# A nanobody against the helices of Nucleolar protein 56

Picture a phenylalanine at the very end of a helix, its broad ring sitting just where the chain gives way to a loop. That was the most distinctive residue of our site on the eukaryotic Nucleolar protein 56, a largely helical surface mixing hydrophobic and charged side chains. Every structure and binding effect here was predicted by a model, and none should be taken as an experimental result.

The target sequence, possibly a single domain: MDQIAPNLAALAGEIIGARLISHAGSLTNLAKCPASTIQILGAEKALFRALKTHGNTPKYGLIFNSSFIGKAPKKYKGKIARFLANKCSLATRIDCFAQHSTEMFGEKMCEQVEERLQFFETGVATRKNEDVMREAVDEYNTSVKLMTKQQKKKNKMKEKRKKH

The starting nanobody: QVQLQESGGGLVQPGGSLRLSCAASGDISLVLLMGWYRQAPGHQRELVAVKSLFGGTKYTESVKGRFTISRDNARKMVYLQMNSLKPEDTAVYYCNAELIKLGDDEDEDYDYWGQGTQVTVSS

A model of the two together, with the target as the first chain:
């Protein structure tokens, strides 16, 4: 799980992340899902019933077991589920389209979910998403540069050994 | 805000090549995916190629090995090199940009689209 979808795993946990991928059929299929679909994956029976009766749609499916939703005050569980689903959507797309494995974005998104939980309890403003994402992109680019340097050093040592 | 303008379309013979260009205005440093879609008359718009902020690429099966997407963030350009063109590649080609969500928590991802450029492959 960590090697396949590190950001989703960091955000939703390995078990929930694996269930989301399995339910979608693949990481690629999950990456095609909008956040509103991810929010209710695993609750299709309840969704069908709501549509048939013109009732309320389910607030969450497989993500119900997230500790973030469990921590949330009852009146905000739906809002946290929506927020978490948005972050899972982004994490999944990053994992699906990343050339180099990283969990940096998922870790930042965990911080954002915790900040949102605190906002509902205290009213303390959260960091702007743009600022958090720029920080994550900068950290990712730095990490890629280090990996490239290490690979070049390894290749240079291999060539040196062949000459000897 | 991101604005997209395509160019490079035209009429070409089967087996020929075209290079589509997409010029972006605005800050593309947080654009997660840039890509190309196409739409033939009477068909749904379909993905052709996408290149992520993180270096990954994806192509629809019918263009693999023939089309190459590239992204030049310094020049704010996205290119689609189309080789070995076939009549079934005839379509309007659209540049697309999908931002990493910039809004607070509950907004949809922002999608930006160009106006399209016609590619016609005929004998």
């Amino acid at each position: 799980m960590d090697q396949i979808a590190p950001n989703l795993a960091a955000l939703a946990g390995e078990i929930i992340g694996a269930r989301l991928i399995s339910h979608a059929g693949s990481l690629t299929n999950l990456a095609k899902c909008p956040a509103s679909t991810i929010q209710i994956l695993g609750a299709e029976k309840a969704l069908f019933r709501a549509l048939k009766t013109h009732g309320n749609t389910p607030k969450y499916g497989l993500i119900f077991n997230s500790s973030f939703i469990g921590k949330a005050p009852k009146k905000y569980k739906g809002k946290i589920a929506r927020f978490l689903a948005n972050k899972c959507s982004l994490a999944t797309r990053i994992d699906c389209f990343a050339q180099h494995s990283t969990e940096m974005f998922g870790e930042k998104m965990c911080e954002q979910v915790e900040e949102r939980l605190q906002f509902f309890e205290t009213g303390v403003a959260t960091r702007k998403n743009e600022d958090v994402m720029r920080e994550a992109v900068d950290e990712y680019n730095t990490s890629v540069k280090l990996m490239t340097k290490q690979q070049k050093k390894k290749n240079k040592m291999k060539e040196k050994r062949k000459k000897h | 805000q991101v604005q997209l303008q395509e160019s490079g379309g035209g009429l070409v013979q089967p087996g020929g090549s075209l290079r589509l260009s997409c010029a972006a205005s605005g800050d593309i440093s947080l654009v997660l995916l840039m890509g190309w879609y196409r739409q033939a008359p009477g068909h749904q718009r379909e993905l052709v190629a996408v290149k992520s902020l993180f270096g990954g690429t994806k192509y629809t099966e019918s263009v693999k090995g023939r089309f190459t997407i590239s992204r030049d963030n310094a020049r704010k350009m996205v290119y689609l090199q189309m080789n070995s063109l076939k009549p079934e590649d005839t379509a309007v080609y659209y540049c697309n940009a999908e931002l990493i969500k910039l809004g607070d928590d509950e907004d949809e991802d922002y999608d930006y689209w160009g106006q399209g450029t016609q590619v016609t492959v005929s004998s």

Numbering ran sequentially along each chain, with no antibody scheme. All mutations were in the nanobody's binding loops, CDR1 to CDR3, and each mutant was made from and compared with the parent sequence, meaning the best design up to that point.

## The CDR2 loop and its neighbours

We begin with Leu30→Gln/Ser52→Pro/Lys101→Gly, one mutation in each loop. The starting nanobody could not be placed reliably on the target, so the old residues had no known partners. Computed binding went down, and the mutant had no dependable placement either. Proline restricts a backbone and glycine loosens it, but we could not tell whether either mattered.

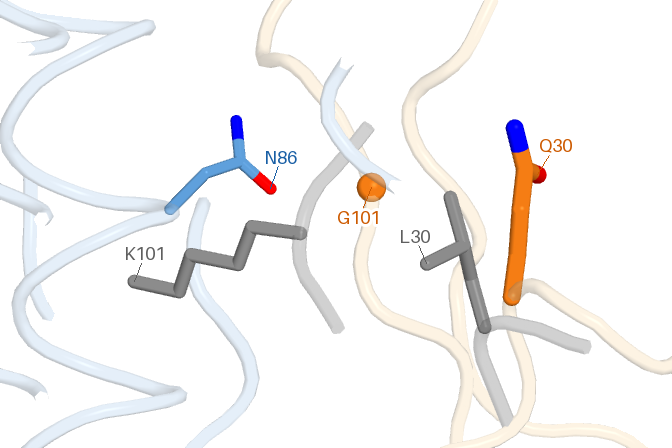
Leu30→Gln and Lys101→Gly near target Asn86, with the parent overlaid on the mutant's pose, old side chains in gray, new ones in orange and target residues in blue. Each close-up shows one of several predicted models, with close polar atoms joined by dashes; a bond that most other predictions lack is treated as absent in the text.

Ser52→Arg put a long, positive side chain in place of a small CDR2 residue with no established contacts. The modelled interface deteriorated. Arginine found no trustworthy partner, so its bulk and its charge remained equally possible explanations.

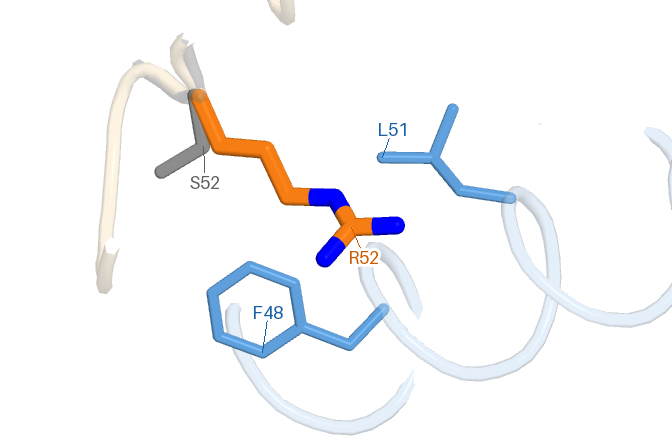
Ser52→Arg near target Phe48 and Leu51, with the parent overlaid on the mutant's pose.

Leu30→Glu/Phe54→Leu/Gly55→Ser added a charge to CDR1, while CDR2 gave up a ring and a glycine. None of the old residues had an assigned contact. Down went computed binding, and with the docking still uncertain, the three effects could not be separated.

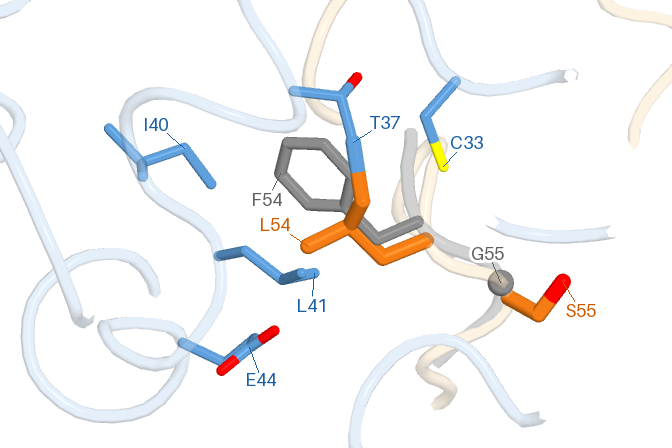
Phe54→Leu and Gly55→Ser near target Thr37, Ile40 and Leu41, with the parent overlaid on the mutant's pose.

Leu30→Lys/Val50→Leu/Phe54→Met/Gly55→Ser brought the opposite charge to position 30 and reshaped three CDR2 residues, all without known partners. Here too the modelled interface deteriorated, and no credible contacts emerged to explain it.

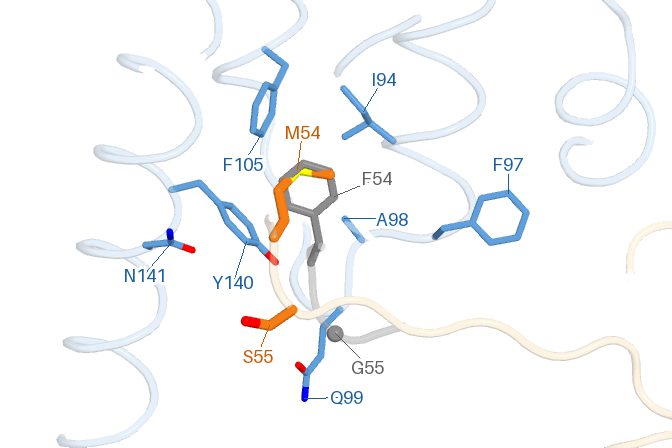
Phe54→Met and Gly55→Ser with target Ile94, Phe97, Phe105 and Tyr140.

## The acidic residues of CDR1 and CDR3

Asp27→Glu lengthened a CDR1 side chain of unknown role by one carbon, keeping its charge. Computed binding fell. The complex stayed unresolved, offering no structural reason.

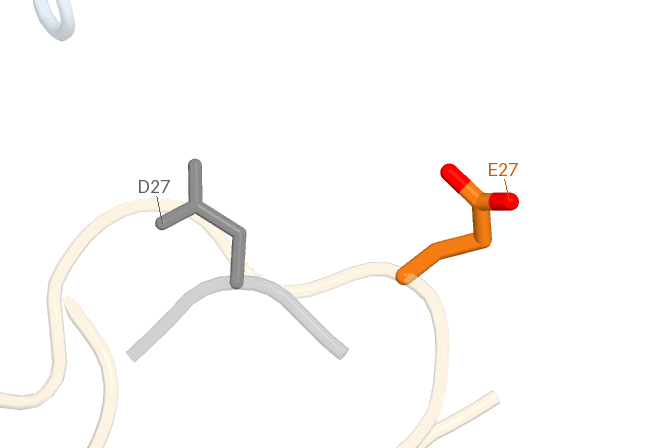
Asp27→Glu, with the parent overlaid on the mutant's pose and no target residue close enough to draw.

Asp27→Met/Leu30→Asp/Val50→Phe/Asp107→Glu moved a negative charge along CDR1, put a ring in CDR2 and lengthened an acid in CDR3. The old residues had no defined contacts. The result was a poorer modelled interface, again too uncertain to interpret.

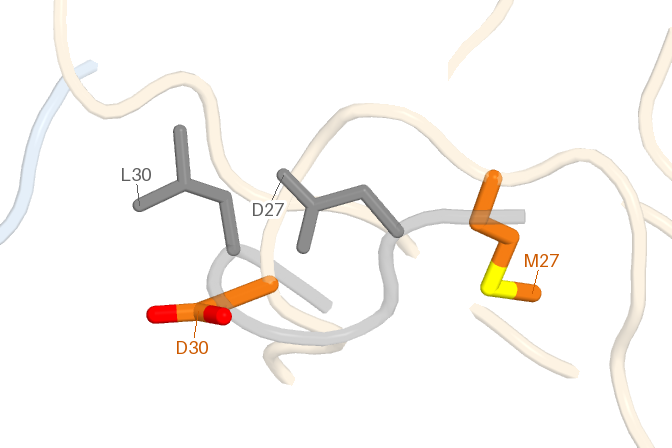
Leu30→Asp and Asp27→Met, with the parent overlaid on the mutant's pose and no target residue within drawing range.

Leu30→Tyr/Gly55→Arg/Gly103→Leu/Glu108→Asp enlarged three residues and shortened a CDR3 acid, none with an identified partner. Computed binding dropped, without a reliable pose. Losing two glycines might have restricted the loops, though no contacts supported that guess.

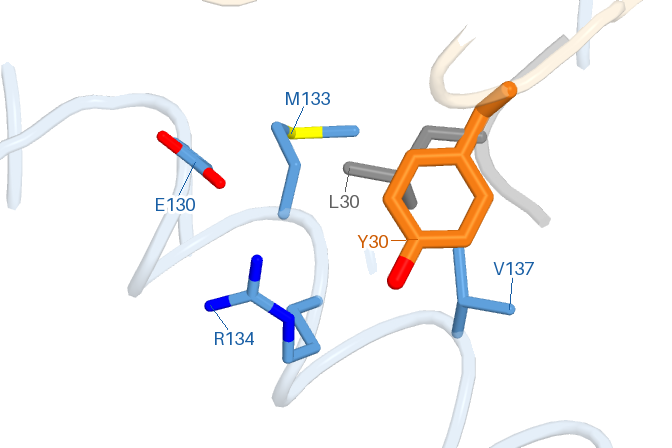
Leu30→Tyr with target Glu130, Met133, Arg134 and Val137.

Ser29→Leu/Asp107→Val/Asp109→Gln made CDR1 more hydrophobic and took two charges from CDR3, at positions whose partners were unknown. The modelled interface deteriorated, and the added hydrophobic surface found no definite home.

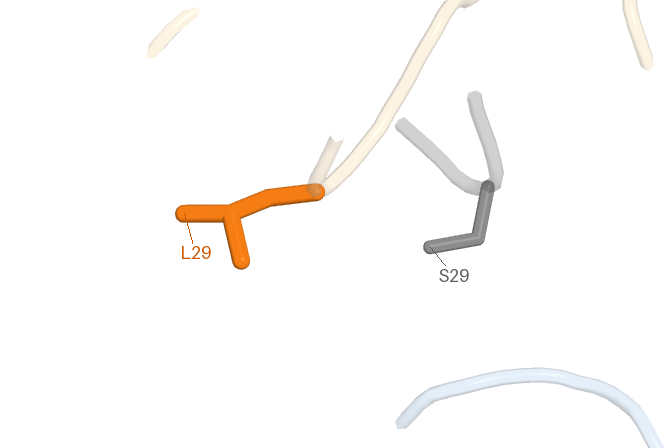
Ser29→Leu, with the parent overlaid on the mutant's pose and no target residue near enough to show.

## The hydrophobic residues of CDR3 and CDR1

Ile100→Pro replaced a branched CDR3 residue that had no assigned contact. Computed binding went down, and the placement remained doubtful. Proline lacks a backbone NH and offers less hydrophobic surface, and either could have been the cost.

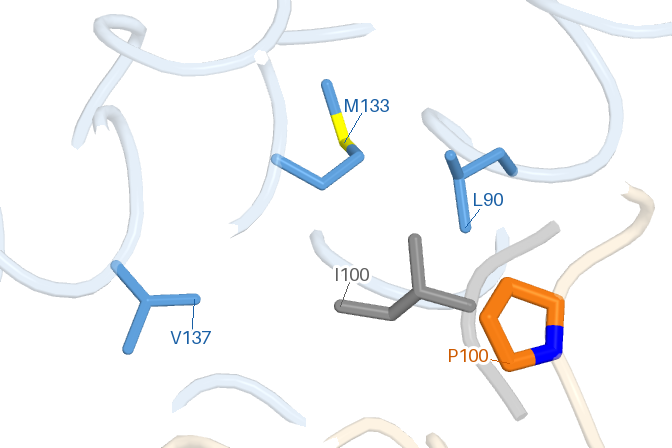
Ile100→Pro with target Leu90, Met133 and Val137.

Ser52→Trp/Ile100→Leu/Asp105→Asn/Asp107→Asn combined a large CDR2 ring with three subtler CDR3 changes, all at residues without established contacts. This gave a poorer modelled interface and no settled pose. As with arginine, bulk at position 52 was a possible but unproven cause.

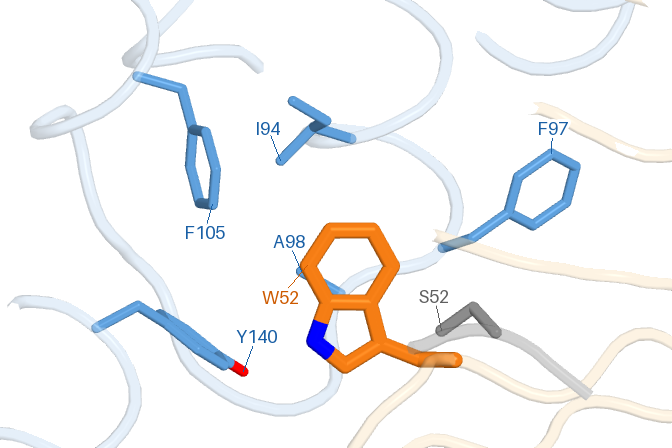
Ser52→Trp with target Ile94, Phe97, Phe105 and Tyr140.

Leu33→Gln turned a hydrophobic CDR1 residue, its partners unknown, into a polar one. Computed binding declined. The mutant could not be docked with confidence, but as a lone change it suggested that leucine suited this position better.

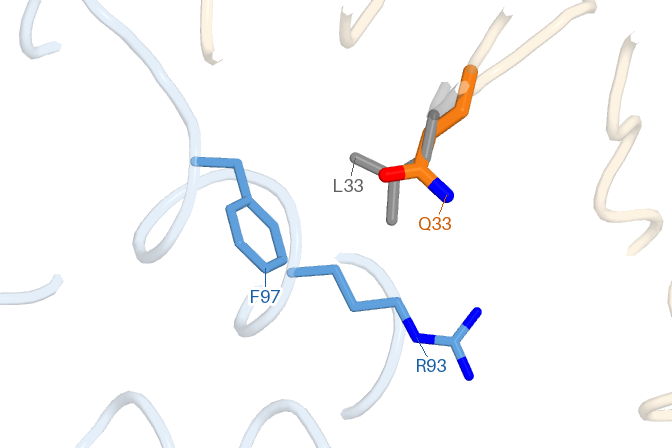
Leu33→Gln with target Arg93 and Phe97.

## The rim of the site

Asp27→Gly/Ser29→Val/Gly56→Arg/Asp107→Tyr removed two acids and added side-chain bulk to each loop, again where no contacts were established. Computed binding went up, and this mutant became the parent sequence.

Now there was a pose to read. The nanobody's Val29 lay against target Glu130, and its Arg56 against Phe97, Ala98 and Gln99. Tyr107 rested on target Lys79, Arg82 and Phe83, with a backbone hydrogen bond to Asn86, while Gly27 made no lasting contact. The added packing may have anchored the loops, but no single mutation could claim the credit.

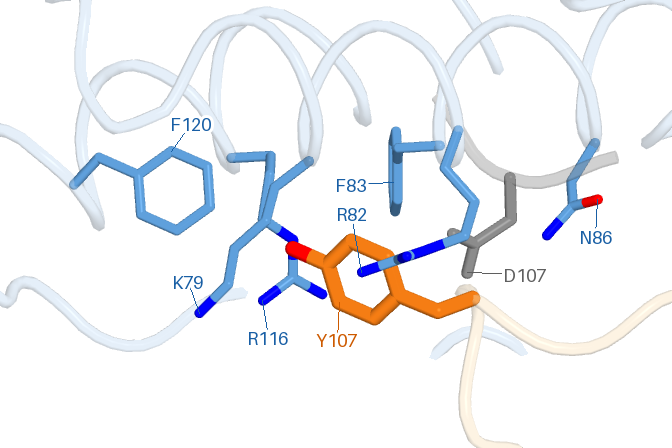
Asp107→Tyr with target Lys79, Arg82, Phe83 and Asn86, the earlier parent overlaid on the mutant's pose.

Next came Leu33→Ser/Leu102→Phe/Asp109→Asn. In the parent sequence, Leu33 leaned on target Arg93 and Phe97, Leu102 grazed Glu130, and Asp109 touched Ala35. The modelled interface deteriorated sharply, and the pose became unreliable. Serine could hardly cover an aromatic ring as leucine had, which would fit the earlier glutamine result, though the two CDR3 changes might also have contributed.

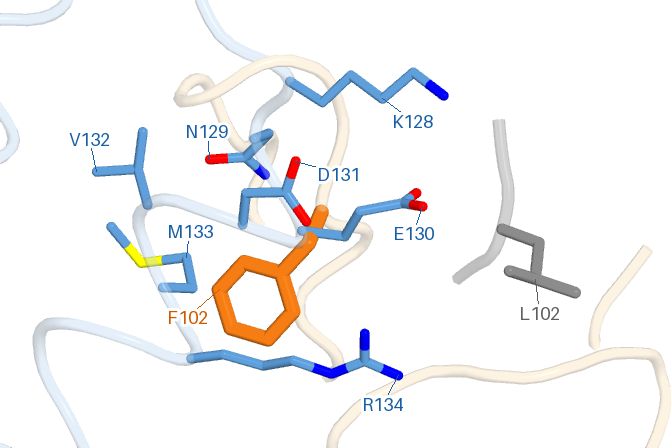
Leu102→Phe near target Asn129, Glu130 and Met133, with the mutant overlaid on the parent's pose.

Leu30→Asn/Gly55→Leu/Leu102→Arg/Tyr107→Arg altered all three loops. Leu30 had rested on target Met133, Gly55 and Leu102 had brushed Gln99 and Glu130 respectively, and Tyr107 had lain on Lys79, Arg82 and Phe83, its backbone bonded to Asn86. Computed binding fell a long way, leaving no dependable pose. Plausibly, asparagine made a poor partner for methionine, and Arg107 was repelled by the target's lysine and arginine.

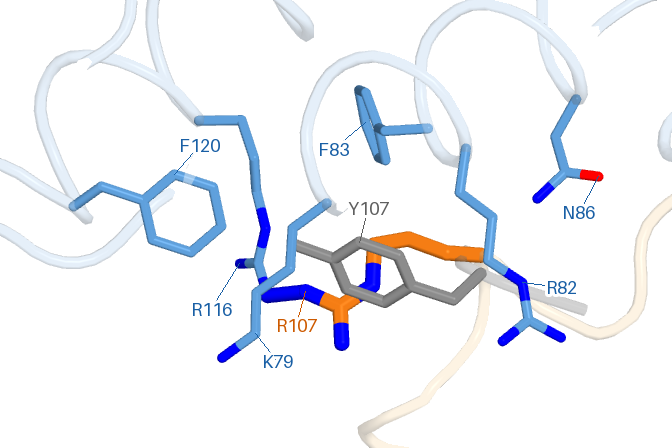
Tyr107→Arg with target Lys79, Arg82, Phe83 and Arg116.

## Around the target's Arg93 and Phe97

Arg56→Gly/Glu98→Ile/Tyr107→Asp restored two starting residues and replaced an acid in CDR3. Arg56 had covered target residues 97 to 99, and Tyr107 had held its contacts around Phe83 and Asn86. Glu98 had touched target Leu90 and Arg93, forming a salt bridge with the arginine. The modelled interface improved greatly, and all three mutations passed into the parent sequence.

Ile98 now packed against Arg93, while Gly56 and Asp107 only skimmed the target. The nanobody's Phe54 gained contact with Ala98 and a backbone hydrogen bond to Tyr140, although its Glu108 lost a backbone bond to Asn86. Perhaps isoleucine suited the hydrocarbon stem of Arg93 better than a partly buried acid had, but the reversions could also have helped. Evidently Arg56 and Tyr107 were dispensable in this setting.

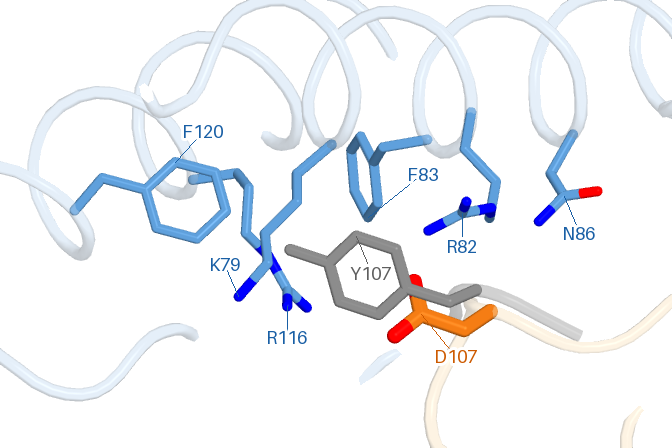
Tyr107→Asp with target Arg82, Phe83, Asn86 and Arg116.

Phe54→Leu stood alone in the next mutant. This CDR2 ring had nestled among target Ile94, Ala98, Phe105 and Tyr140, while its backbone hydrogen-bonded to Tyr140 and the Gln99 backbone. Computed binding rose, and leucine was carried forward.

Leu54 kept every one of those contacts. Elsewhere, the nanobody's Tyr110 gained a hydrogen bond to Asn129, and its Ser52 lost one to the Phe97 backbone. The smaller side chain may have fitted the pocket more comfortably, though the contacts alone did not show why. Recall that this mutation had appeared earlier, with two others, in a mutant whose computed binding fell: a group's result can hide a useful member.

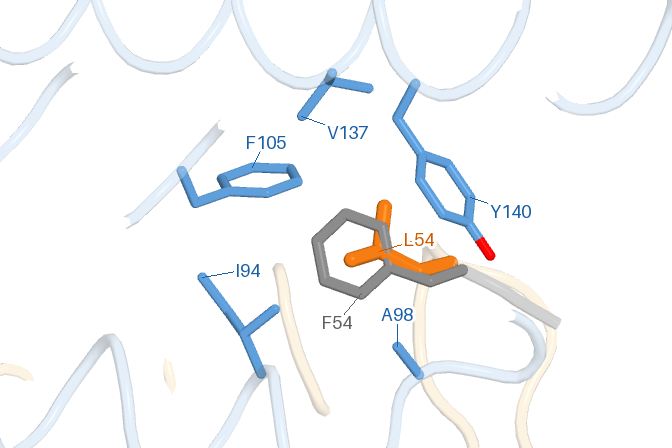
Phe54→Leu among target Ile94, Ala98, Phe105 and Tyr140.

## Around the target's Lys87 and Arg116

Leu53→Met/Glu106→Asp/Asp111→Glu preserved every charge. Leu53 had touched target Val137, and Asp111 had paired with Arg93. Glu106 had packed against Phe83 and Asn129, bonded through its backbone to Asn86, and formed salt bridges with both Lys87 and Arg116. Computed binding went down steeply.

Met53 and Glu111 retained their partners, but Asp106 kept only Phe83 and Arg116. The nanobody's Leu30 also lost Val137, and its Tyr110 lost the bond to Asn129. The likeliest reading was that aspartate was too short to span both positive residues, although it was never tested alone.

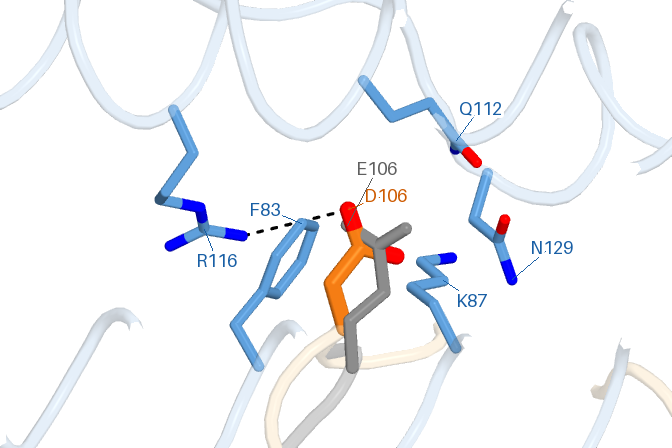
Glu106→Asp with target Phe83, Lys87, Arg116 and Asn129.

Ser52→Gln/Asp104→Ala/Glu106→Arg changed one CDR2 residue and two CDR3 acids. Ser52 had sat against target Phe97, Asp104 had hydrogen-bonded to Asn129, and Glu106 had bridged Lys87 and Arg116 alongside its other contacts. The modelled interface deteriorated severely, and no reliable pose remained. Arginine probably faced repulsion from those two positive residues, while alanine could not make the side-chain hydrogen bond and glutamine may have crowded Phe97.

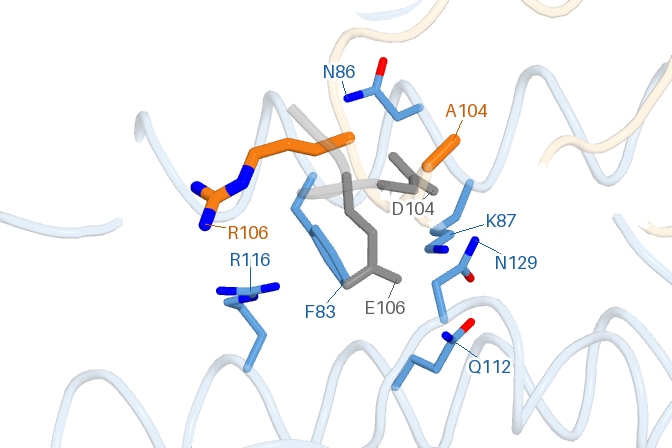
Glu106→Arg and Asp104→Ala with target Asn86, Lys87, Arg116 and Asn129.

## The interface as a whole

The best design differed from the start by Asp27→Gly/Ser29→Val/Phe54→Leu/Glu98→Ile. Its computed binding was far higher, and its interface was modelled with confidence.

Its sequence was: QVQLQESGGGLVQPGGSLRLSCAASGGIVLVLLMGWYRQAPGHQRELVAVKSLLGGTKYTESVKGRFTISRDNARKMVYLQMNSLKPEDTAVYYCNAILIKLGDDEDEDYDYWGQGTQVTVSS

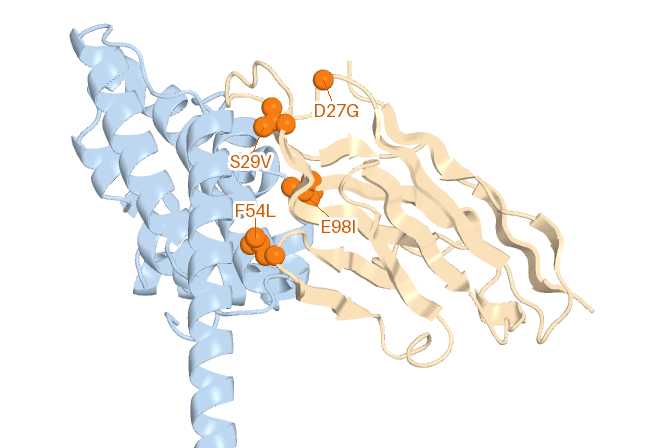
The final complex, with the target in pale blue, the nanobody in pale orange and side chains that differ from the start as orange spheres.

So what did this target want? The predictions favored hydrophobic cover for its Phe97, supplied by the nanobody's Leu33 and Val50, with a small Ser52 alongside and Lys58 bonding to the target's Cys96 backbone. In the pocket between target Ile94 and Tyr140, they preferred leucine to phenylalanine at position 54. Along the helix bearing target Glu130, Met133 and Val137, the favored design placed aliphatic side chains: Val29, Leu30, Leu53 and Ile100. Its Ile98 lay against Arg93.

For the target's positive residues, the predictions favored CDR3 acids of the right reach: Glu106 for Lys87 and Arg116, Asp109 for Arg82, and Asp111 for Arg93. The nanobody's Asp104 and Tyr110 supplied hydrogen bonds to Asn129.

The models argued against polar replacements at 30 or 33, bulk at 52, proline at 100, a shorter acid at 106, and positive charge at 106 or 107. Most of those warnings came from grouped mutations or uncertain poses, so the firmest single preference was for leucine at position 54.